# Reading a minibinder's interface with a phosphoesterase

The target, a phosphoesterase from Faecalibaculum: MKIVAASDSHGRDILDDIVRWEPDADLYLHCGDLEDDPRRYPQWLFVKGNNDWMYDMPLTREILFQGLHIYLCHGHTFPYSCRQQAIAREAGEEHCTLALYGHTHVHDDRQIGSVRLVNPGSCWMSRDGRPASYAVITAEDGDISVKFKYEDQWPKDSGADRKKKRWFWQ

The starting minibinder, 66 residues long: MVNLVISERDPDGRRPRVGPIRIDPEADVSEEAIRRKATGDAPVPPHAVFIVQKMAAKLRAERRAQ

A model of the two together, with the target as the first chain:
């Protein structure tokens, strides 16, 4: 199974581009802070981030698909000092083996007990000096593999996105 | 047989569920048929319809390759 995870896009119109770059994914999961109408992106599953107060989105999702049980949250409801441990504990209590979160704008990939915990970073702007990112996650026979895709290596898009950026800077 | 289940958590602790939605490559996978088959207590969102249709197409392709 292939999963594309993105987060913290903050109104950047990038999610359709990510789908075009990763067309063979089984799931497209967004970890919150979309700051746009989720109905514009029908291929993505969303959770509510701290900046999504005006949209009707759940705080968390659990997805059971192809034998993988996935926990999806933003992470803003947990204290900074214990965020990752608290997310992994909630995911484990719900029998999830993969947990996805956002909020920090810093990519993360770690194992906490039975839970693989992944933050795809921000597909708008990172807070660790690296380029913007999303994650490609593959799961097969209990093995989870994570690959981060950085903006400096994304395909150059010749479409409306380049025209929109140029117009904006005029 | 592949099933899709999505559970949600709102701030007041309720946990509405989308599905289970059974994905059968031989069945009608129109949006209307998928919404009719869903037995959960949350509405089927557009992204769930997309997941079901994509998986059904994949399963059909695998059967042709047998």

The binder's first strand pairs with target residues Leu59 to Leu64. Its second helix covers the target's Leu27, Leu45 and Phe65 and reaches the loops carrying Asp26 and Pro42. All structures and binding outcomes here are computed, not measured.

Each variant makes one change to the parent sequence, meaning the best binder so far. A change is carried forward only if it improves the prediction.

## Glutamine in place of Lys58

Q: Binder Lys58, on the second helix, forms a salt bridge with target Asp26. How does neutral glutamine compare?

A: Predicted binding is weaker. The variant cannot be placed reliably on the target, so loss of the charge pair is only a plausible explanation.

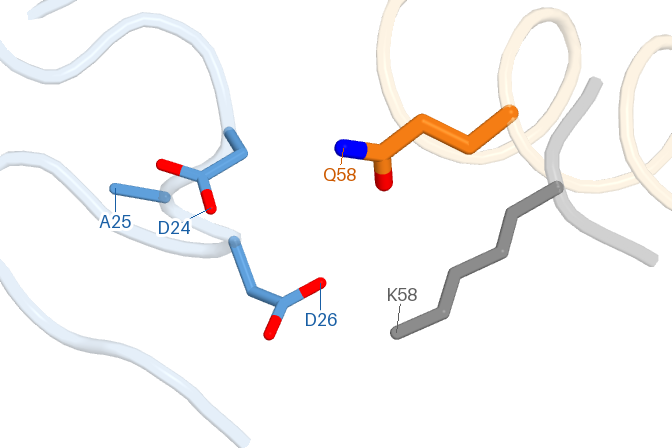
Glutamine in place of Lys58 near target Asp24, Ala25 and Asp26, with the old side chain gray, the new one orange and target residues blue. Only one of the repeated predictions is pictured each time, with dashes for its possible hydrogen bonds; only those that persist from model to model count as bonds in the text.

## Tyrosine in place of Val5

Q: On the first strand, binder Val5 touches target Leu64 and pairs with its backbone. What does tyrosine do here?

A: Predicted affinity is about the same. Tyrosine keeps both interactions, and its ring finds no new partner.

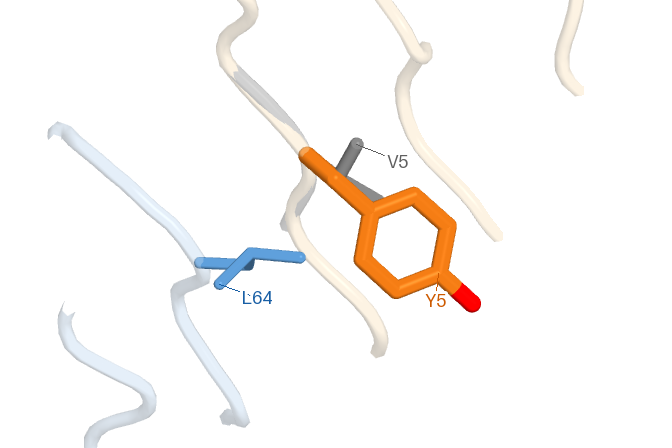
Tyrosine in place of Val5, beside target Leu64.

## Phenylalanine in place of His47

Q: Binder His47, on the second helix, shares a backbone hydrogen bond with target Pro42 and rests against Gln43, Trp44 and Leu45. What follows from changing it to phenylalanine?

A: Predicted binding is far stronger, and Phe47 enters the parent sequence. It keeps the bond and touches target Gln43, Leu45 and now Arg61. The larger, less polar ring may fill this patch better.

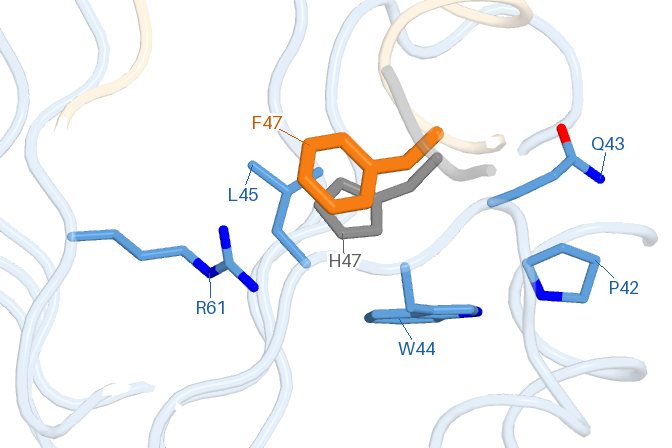
Phenylalanine in place of His47, among target Pro42, Gln43, Trp44, Leu45 and Arg61.

## Threonine in place of Val5

Q: Binder Val5 now meets target Leu64 through the backbone alone. Does threonine, similarly shaped but polar, make a difference?

A: Computed binding holds roughly level. The backbone bond persists, which probably matters more than the side chain. A salt bridge also forms between binder Arg9 and target Glu90, without evident benefit.

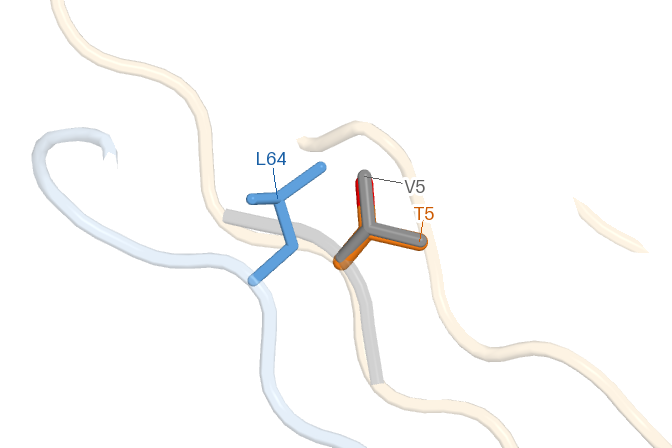
Threonine in place of Val5, next to target Leu64.

## Leucine in place of Val2

Q: Early in the first strand, binder Val2 leans on target Phe65. How does the longer leucine fare?

A: It comes out behind in the prediction. Leucine reaches target Gln66 as well as Phe65, so the contacts do not explain the decline.

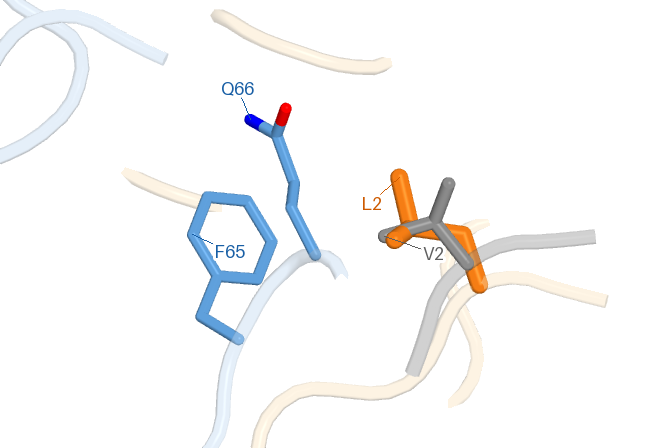
Leucine in place of Val2, with target Phe65 and Gln66.

## Asparagine in place of Lys58

Q: What happens when binder Lys58, the charged partner of target Asp26, becomes the short, polar asparagine?

A: Predicted affinity decreases sharply. Asparagine hydrogen-bonds to target Asp26 and the backbone of Asp24 and Ala25, while binder Val2 and Ile23 lose touch with target Phe65. Neutral hydrogen bonds apparently cannot replace the salt bridge.

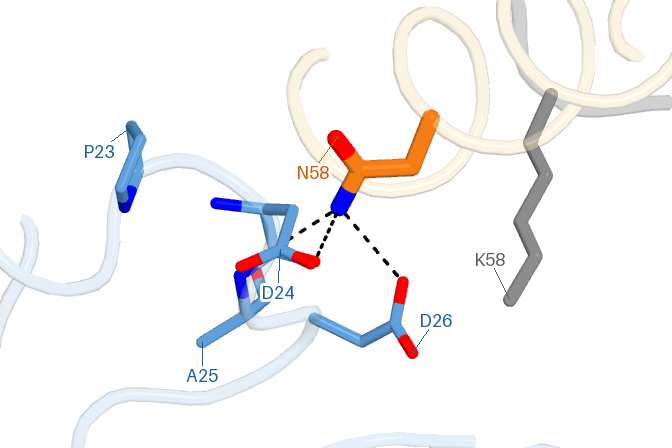
Asparagine in place of Lys58, by the target loop from Pro23 to Asp26.

## Tyrosine in place of Lys58

Q: And if aromatic tyrosine replaces binder Lys58 opposite target Asp26?

A: Computed binding goes down a long way. Tyrosine makes no lasting contact with the target, and binder Phe47 shifts from target Gln43 and Arg61 to Leu27. All three uncharged replacements suggest that this acidic loop favors a positive partner.

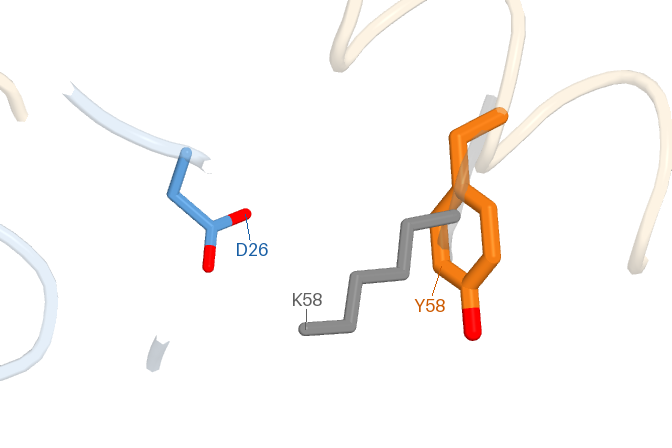
Tyrosine in place of Lys58, with target Asp26.

## Methionine in place of Arg9

Q: Binder Arg9 ends the first strand, pairing with the backbone of target Leu59 and Thr60. What is the effect of methionine?

A: Predicted binding is weaker, although both backbone bonds survive. Arginine bridges to target Glu90 in some of the modelled structures, so its charge may be what is missed.

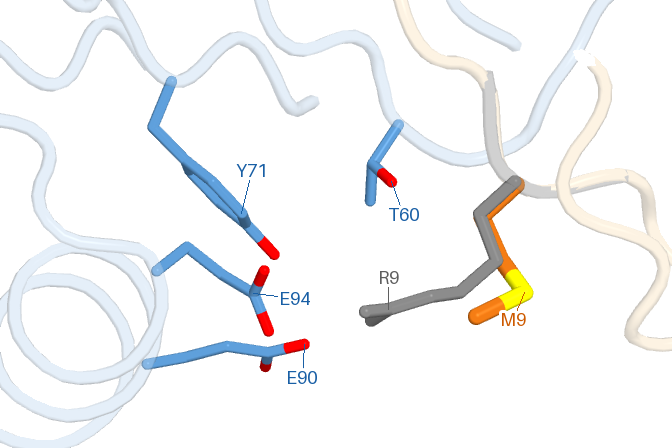
Methionine in place of Arg9, near target Thr60, Tyr71, Glu90 and Glu94.

## Isoleucine in place of Phe47

Q: Binder Phe47 contacts target Gln43, Leu45 and Arg61 and bonds to the Pro42 backbone. How does another hydrophobic residue, isoleucine, compare?

A: The variant comes out far behind in the prediction. Isoleucine retains target Gln43 and Leu45 but loses Arg61 and the Pro42 bond. Its branching close to the backbone may fit poorly here.

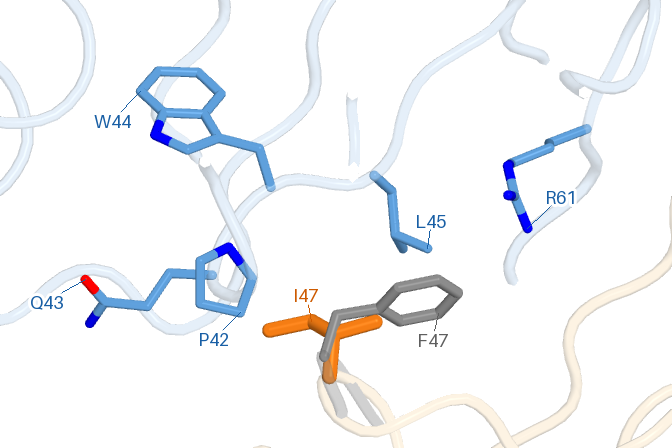
Isoleucine in place of Phe47, facing target Pro42 to Leu45 and Arg61.

## Methionine in place of Asp10

Q: In the loop after the first strand, binder Asp10 only grazes target Pro58 and Leu59. What does methionine do there?

A: Predicted affinity increases, and Met10 joins Phe47 in the parent sequence. Methionine lies against target Pro58, while binder Arg9 settles onto target Leu59 and Thr60. A flexible nonpolar chain probably suits the proline ring better than a carboxylate does.

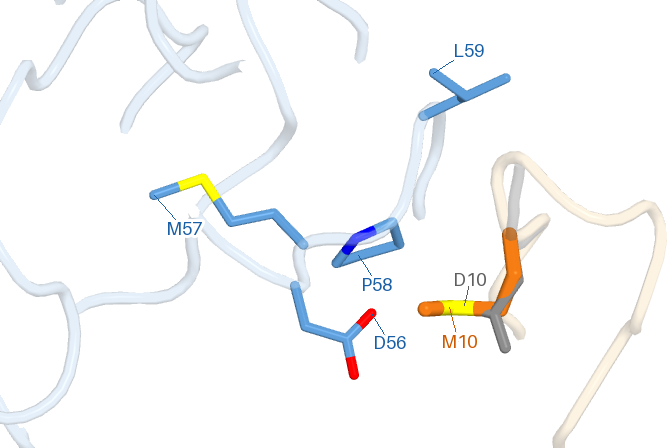
Methionine in place of Asp10, alongside target Asp56, Met57, Pro58 and Leu59.

## Threonine in place of Val5, with Met10 present

Q: Binder Val5 still pairs with target Leu64. Does threonine behave differently in the updated parent sequence?

A: Again, predicted binding hardly moves. The backbone bond is intact, consistent with a position that asks little of its side chain.

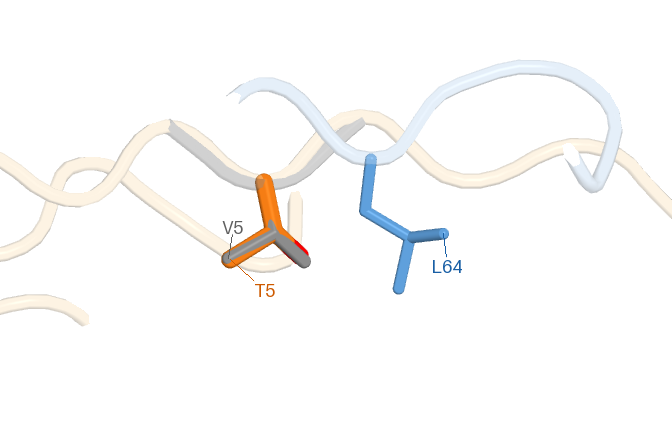
Threonine in place of Val5, opposite target Leu64.

## Valine in place of Asn3

Q: Binder Asn3, on the first strand, only brushes target Leu64, Phe65 and Gln66. What comes of valine, a residue common in strands?

A: The two are about even in the prediction. Valine stays just as peripheral, which may explain the tie, though binder Val2 picks up target Gln66.

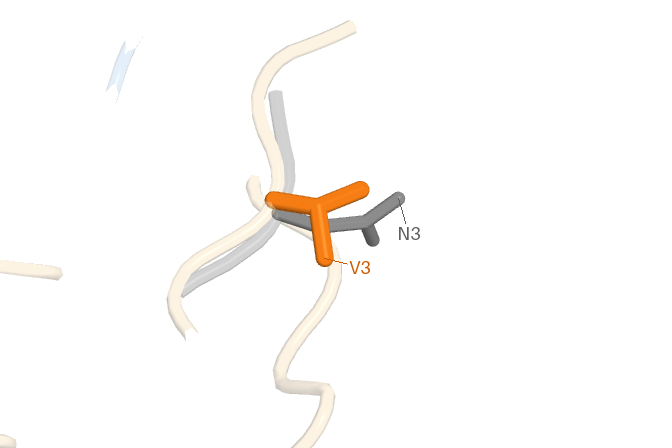
Valine in place of Asn3, with no target residue near enough to draw.

## Glutamine in place of Phe47

Q: Binder Phe47 now touches target Gln43, Trp44, Leu45 and Arg61, besides bonding to Pro42. What if it becomes glutamine?

A: Predicted affinity is essentially unchanged, so Phe47 stays. Glutamine lies along target Pro42 to Leu45 and hydrogen-bonds to the Trp44 backbone. That bond, which isoleucine's side chain cannot make, may offset losing the Arg61 contact and the Pro42 bond.

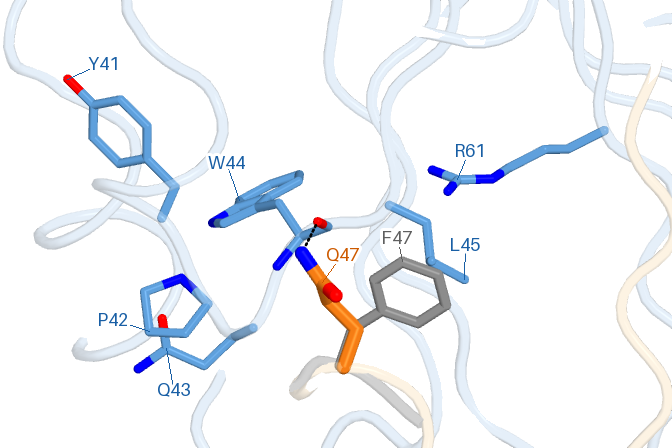
Glutamine in place of Phe47, amid target Tyr41 to Leu45 and Arg61.

## Glutamine in place of Glu8

Q: On the first strand, binder Glu8 sits against target Pro58 and Arg61, forming a salt bridge with the latter. How does glutamine compare?

A: Computed binding stays about level. Glutamine keeps both contacts and hydrogen-bonds to target Arg61, so a neutral polar partner seems sufficient.

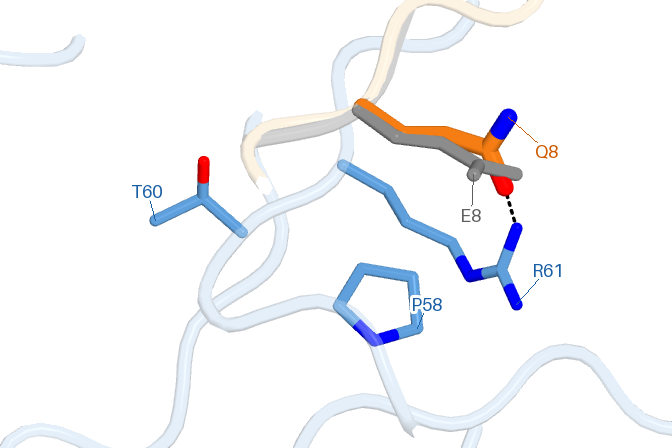
Glutamine in place of Glu8, near target Pro58, Thr60 and Arg61.

## Isoleucine in place of Ser7

Q: Binder Ser7, within the first strand, pairs with the backbone of target Glu62. What happens with isoleucine?

A: Computed binding goes up, and Ile7 is carried forward. Its own contact is unchanged, but binder Met1 and Asn3 gain hydrogen bonds to target Gln66 as binder Val2 and Ile23 leave target Phe65. Isoleucine's preference for strands may steady the pairing.

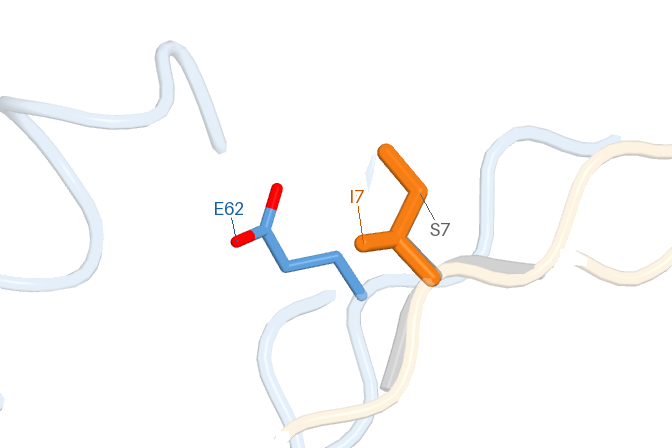
Isoleucine in place of Ser7, beside target Glu62.

## Tyrosine in place of Ile51

Q: From the second helix, binder Ile51 presses on target Leu27 and Phe65. What does the larger tyrosine do?

A: Predicted binding is much the same. Tyrosine touches target Leu27, Gln43 and Leu45 and hydrogen-bonds to the backbone of Tyr28, Gln43 and Leu45. Giving up target Phe65 may cancel those gains.

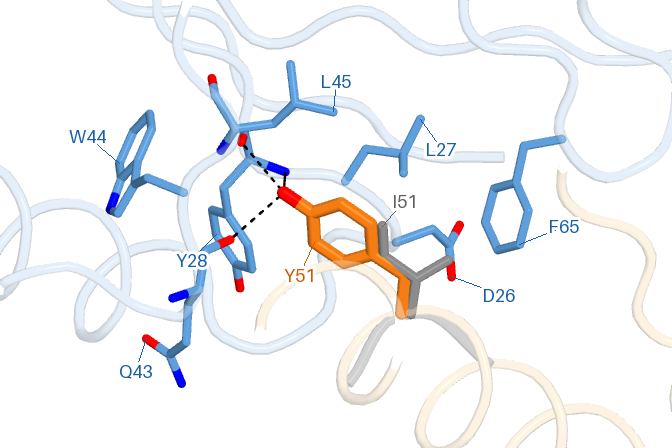
Tyrosine in place of Ile51, with target residues including Leu27, Tyr28, Gln43, Leu45 and Phe65.

## Tyrosine in place of Ile6

Q: Binder Ile6, on the first strand, nestles against target Arg61 and Ile63. How does tyrosine fare here?

A: Predicted affinity decreases greatly. Tyrosine keeps only target Ile63, and binder Phe47 loses its contact with target Arg61 and its bond to Pro42. The bulky ring probably crowds the place where the binder's strand and helix meet.

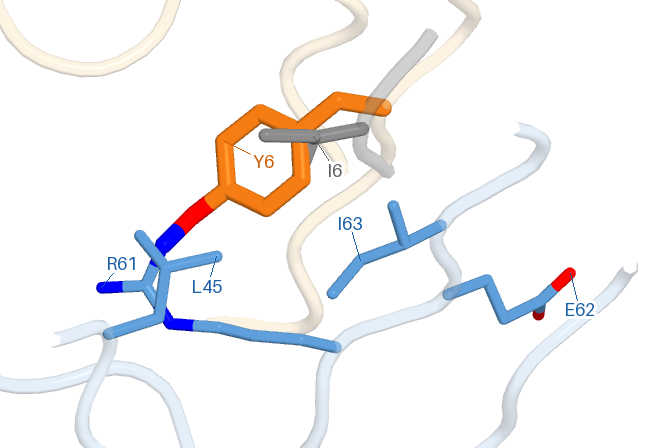
Tyrosine in place of Ile6, among target Leu45, Arg61, Glu62 and Ile63.

## Tyrosine in place of Glu8

Q: Binder Glu8 touches target Pro58 and pairs its charge with Arg61. What follows from tyrosine?

A: It comes out behind in the prediction. The ring touches both residues but makes no polar bond to target Arg61. Since glutamine makes one and is tolerated, that bond is likely what counts.

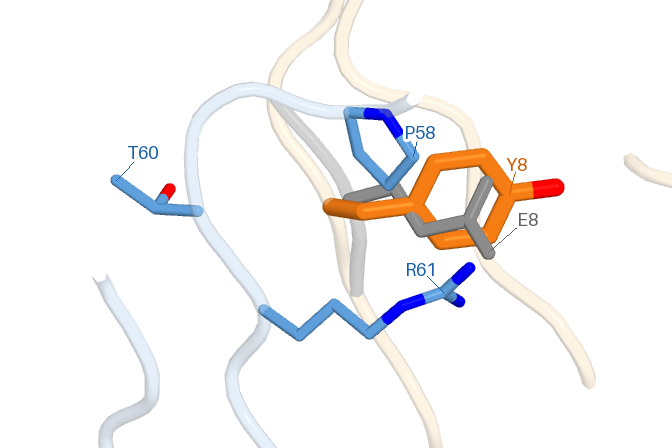
Tyrosine in place of Glu8, by target Pro58, Thr60 and Arg61.

## What this target wants from a binder

The best design has isoleucine in place of Ser7, methionine in place of Asp10 and phenylalanine in place of His47. Its predicted binding is far stronger than that of the starting sequence, and its interface is modelled with confidence.

Its sequence: MVNLVIIERMPDGRRPRVGPIRIDPEADVSEEAIRRKATGDAPVPPFAVFIVQKMAAKLRAERRAQ

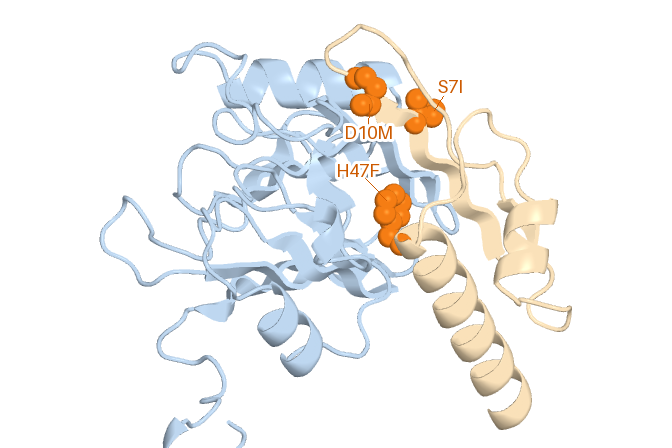
The whole complex, with the target pale blue, the binder pale orange and the changed side chains Ile7, Met10 and Phe47 as orange spheres.

The predictions favor a binder strand paired with target Leu59 to Leu64. Along it, they prefer isoleucine at positions 6 and 7, glutamate or glutamine at 8 to bond with target Arg61, and arginine at 9, followed by nonpolar methionine at 10 against target Pro58. Binder positions 3 and 5 tolerate the changes tried.

On the binder's helix, they favor phenylalanine or glutamine at 47, isoleucine or tyrosine at 51 over target Leu27, and positively charged lysine at 58 for target Asp26. Binder Leu4, Pro11, Phe50, Lys54 and Met55 also line the interface, though no variant tests them.

The predictions argue against uncharged residues at binder positions 9 and 58, tyrosine at 6 or 8, leucine at 2, and isoleucine or histidine at 47. Extra contacts alone do not ensure stronger predicted binding: shape and chemistry appear to matter more.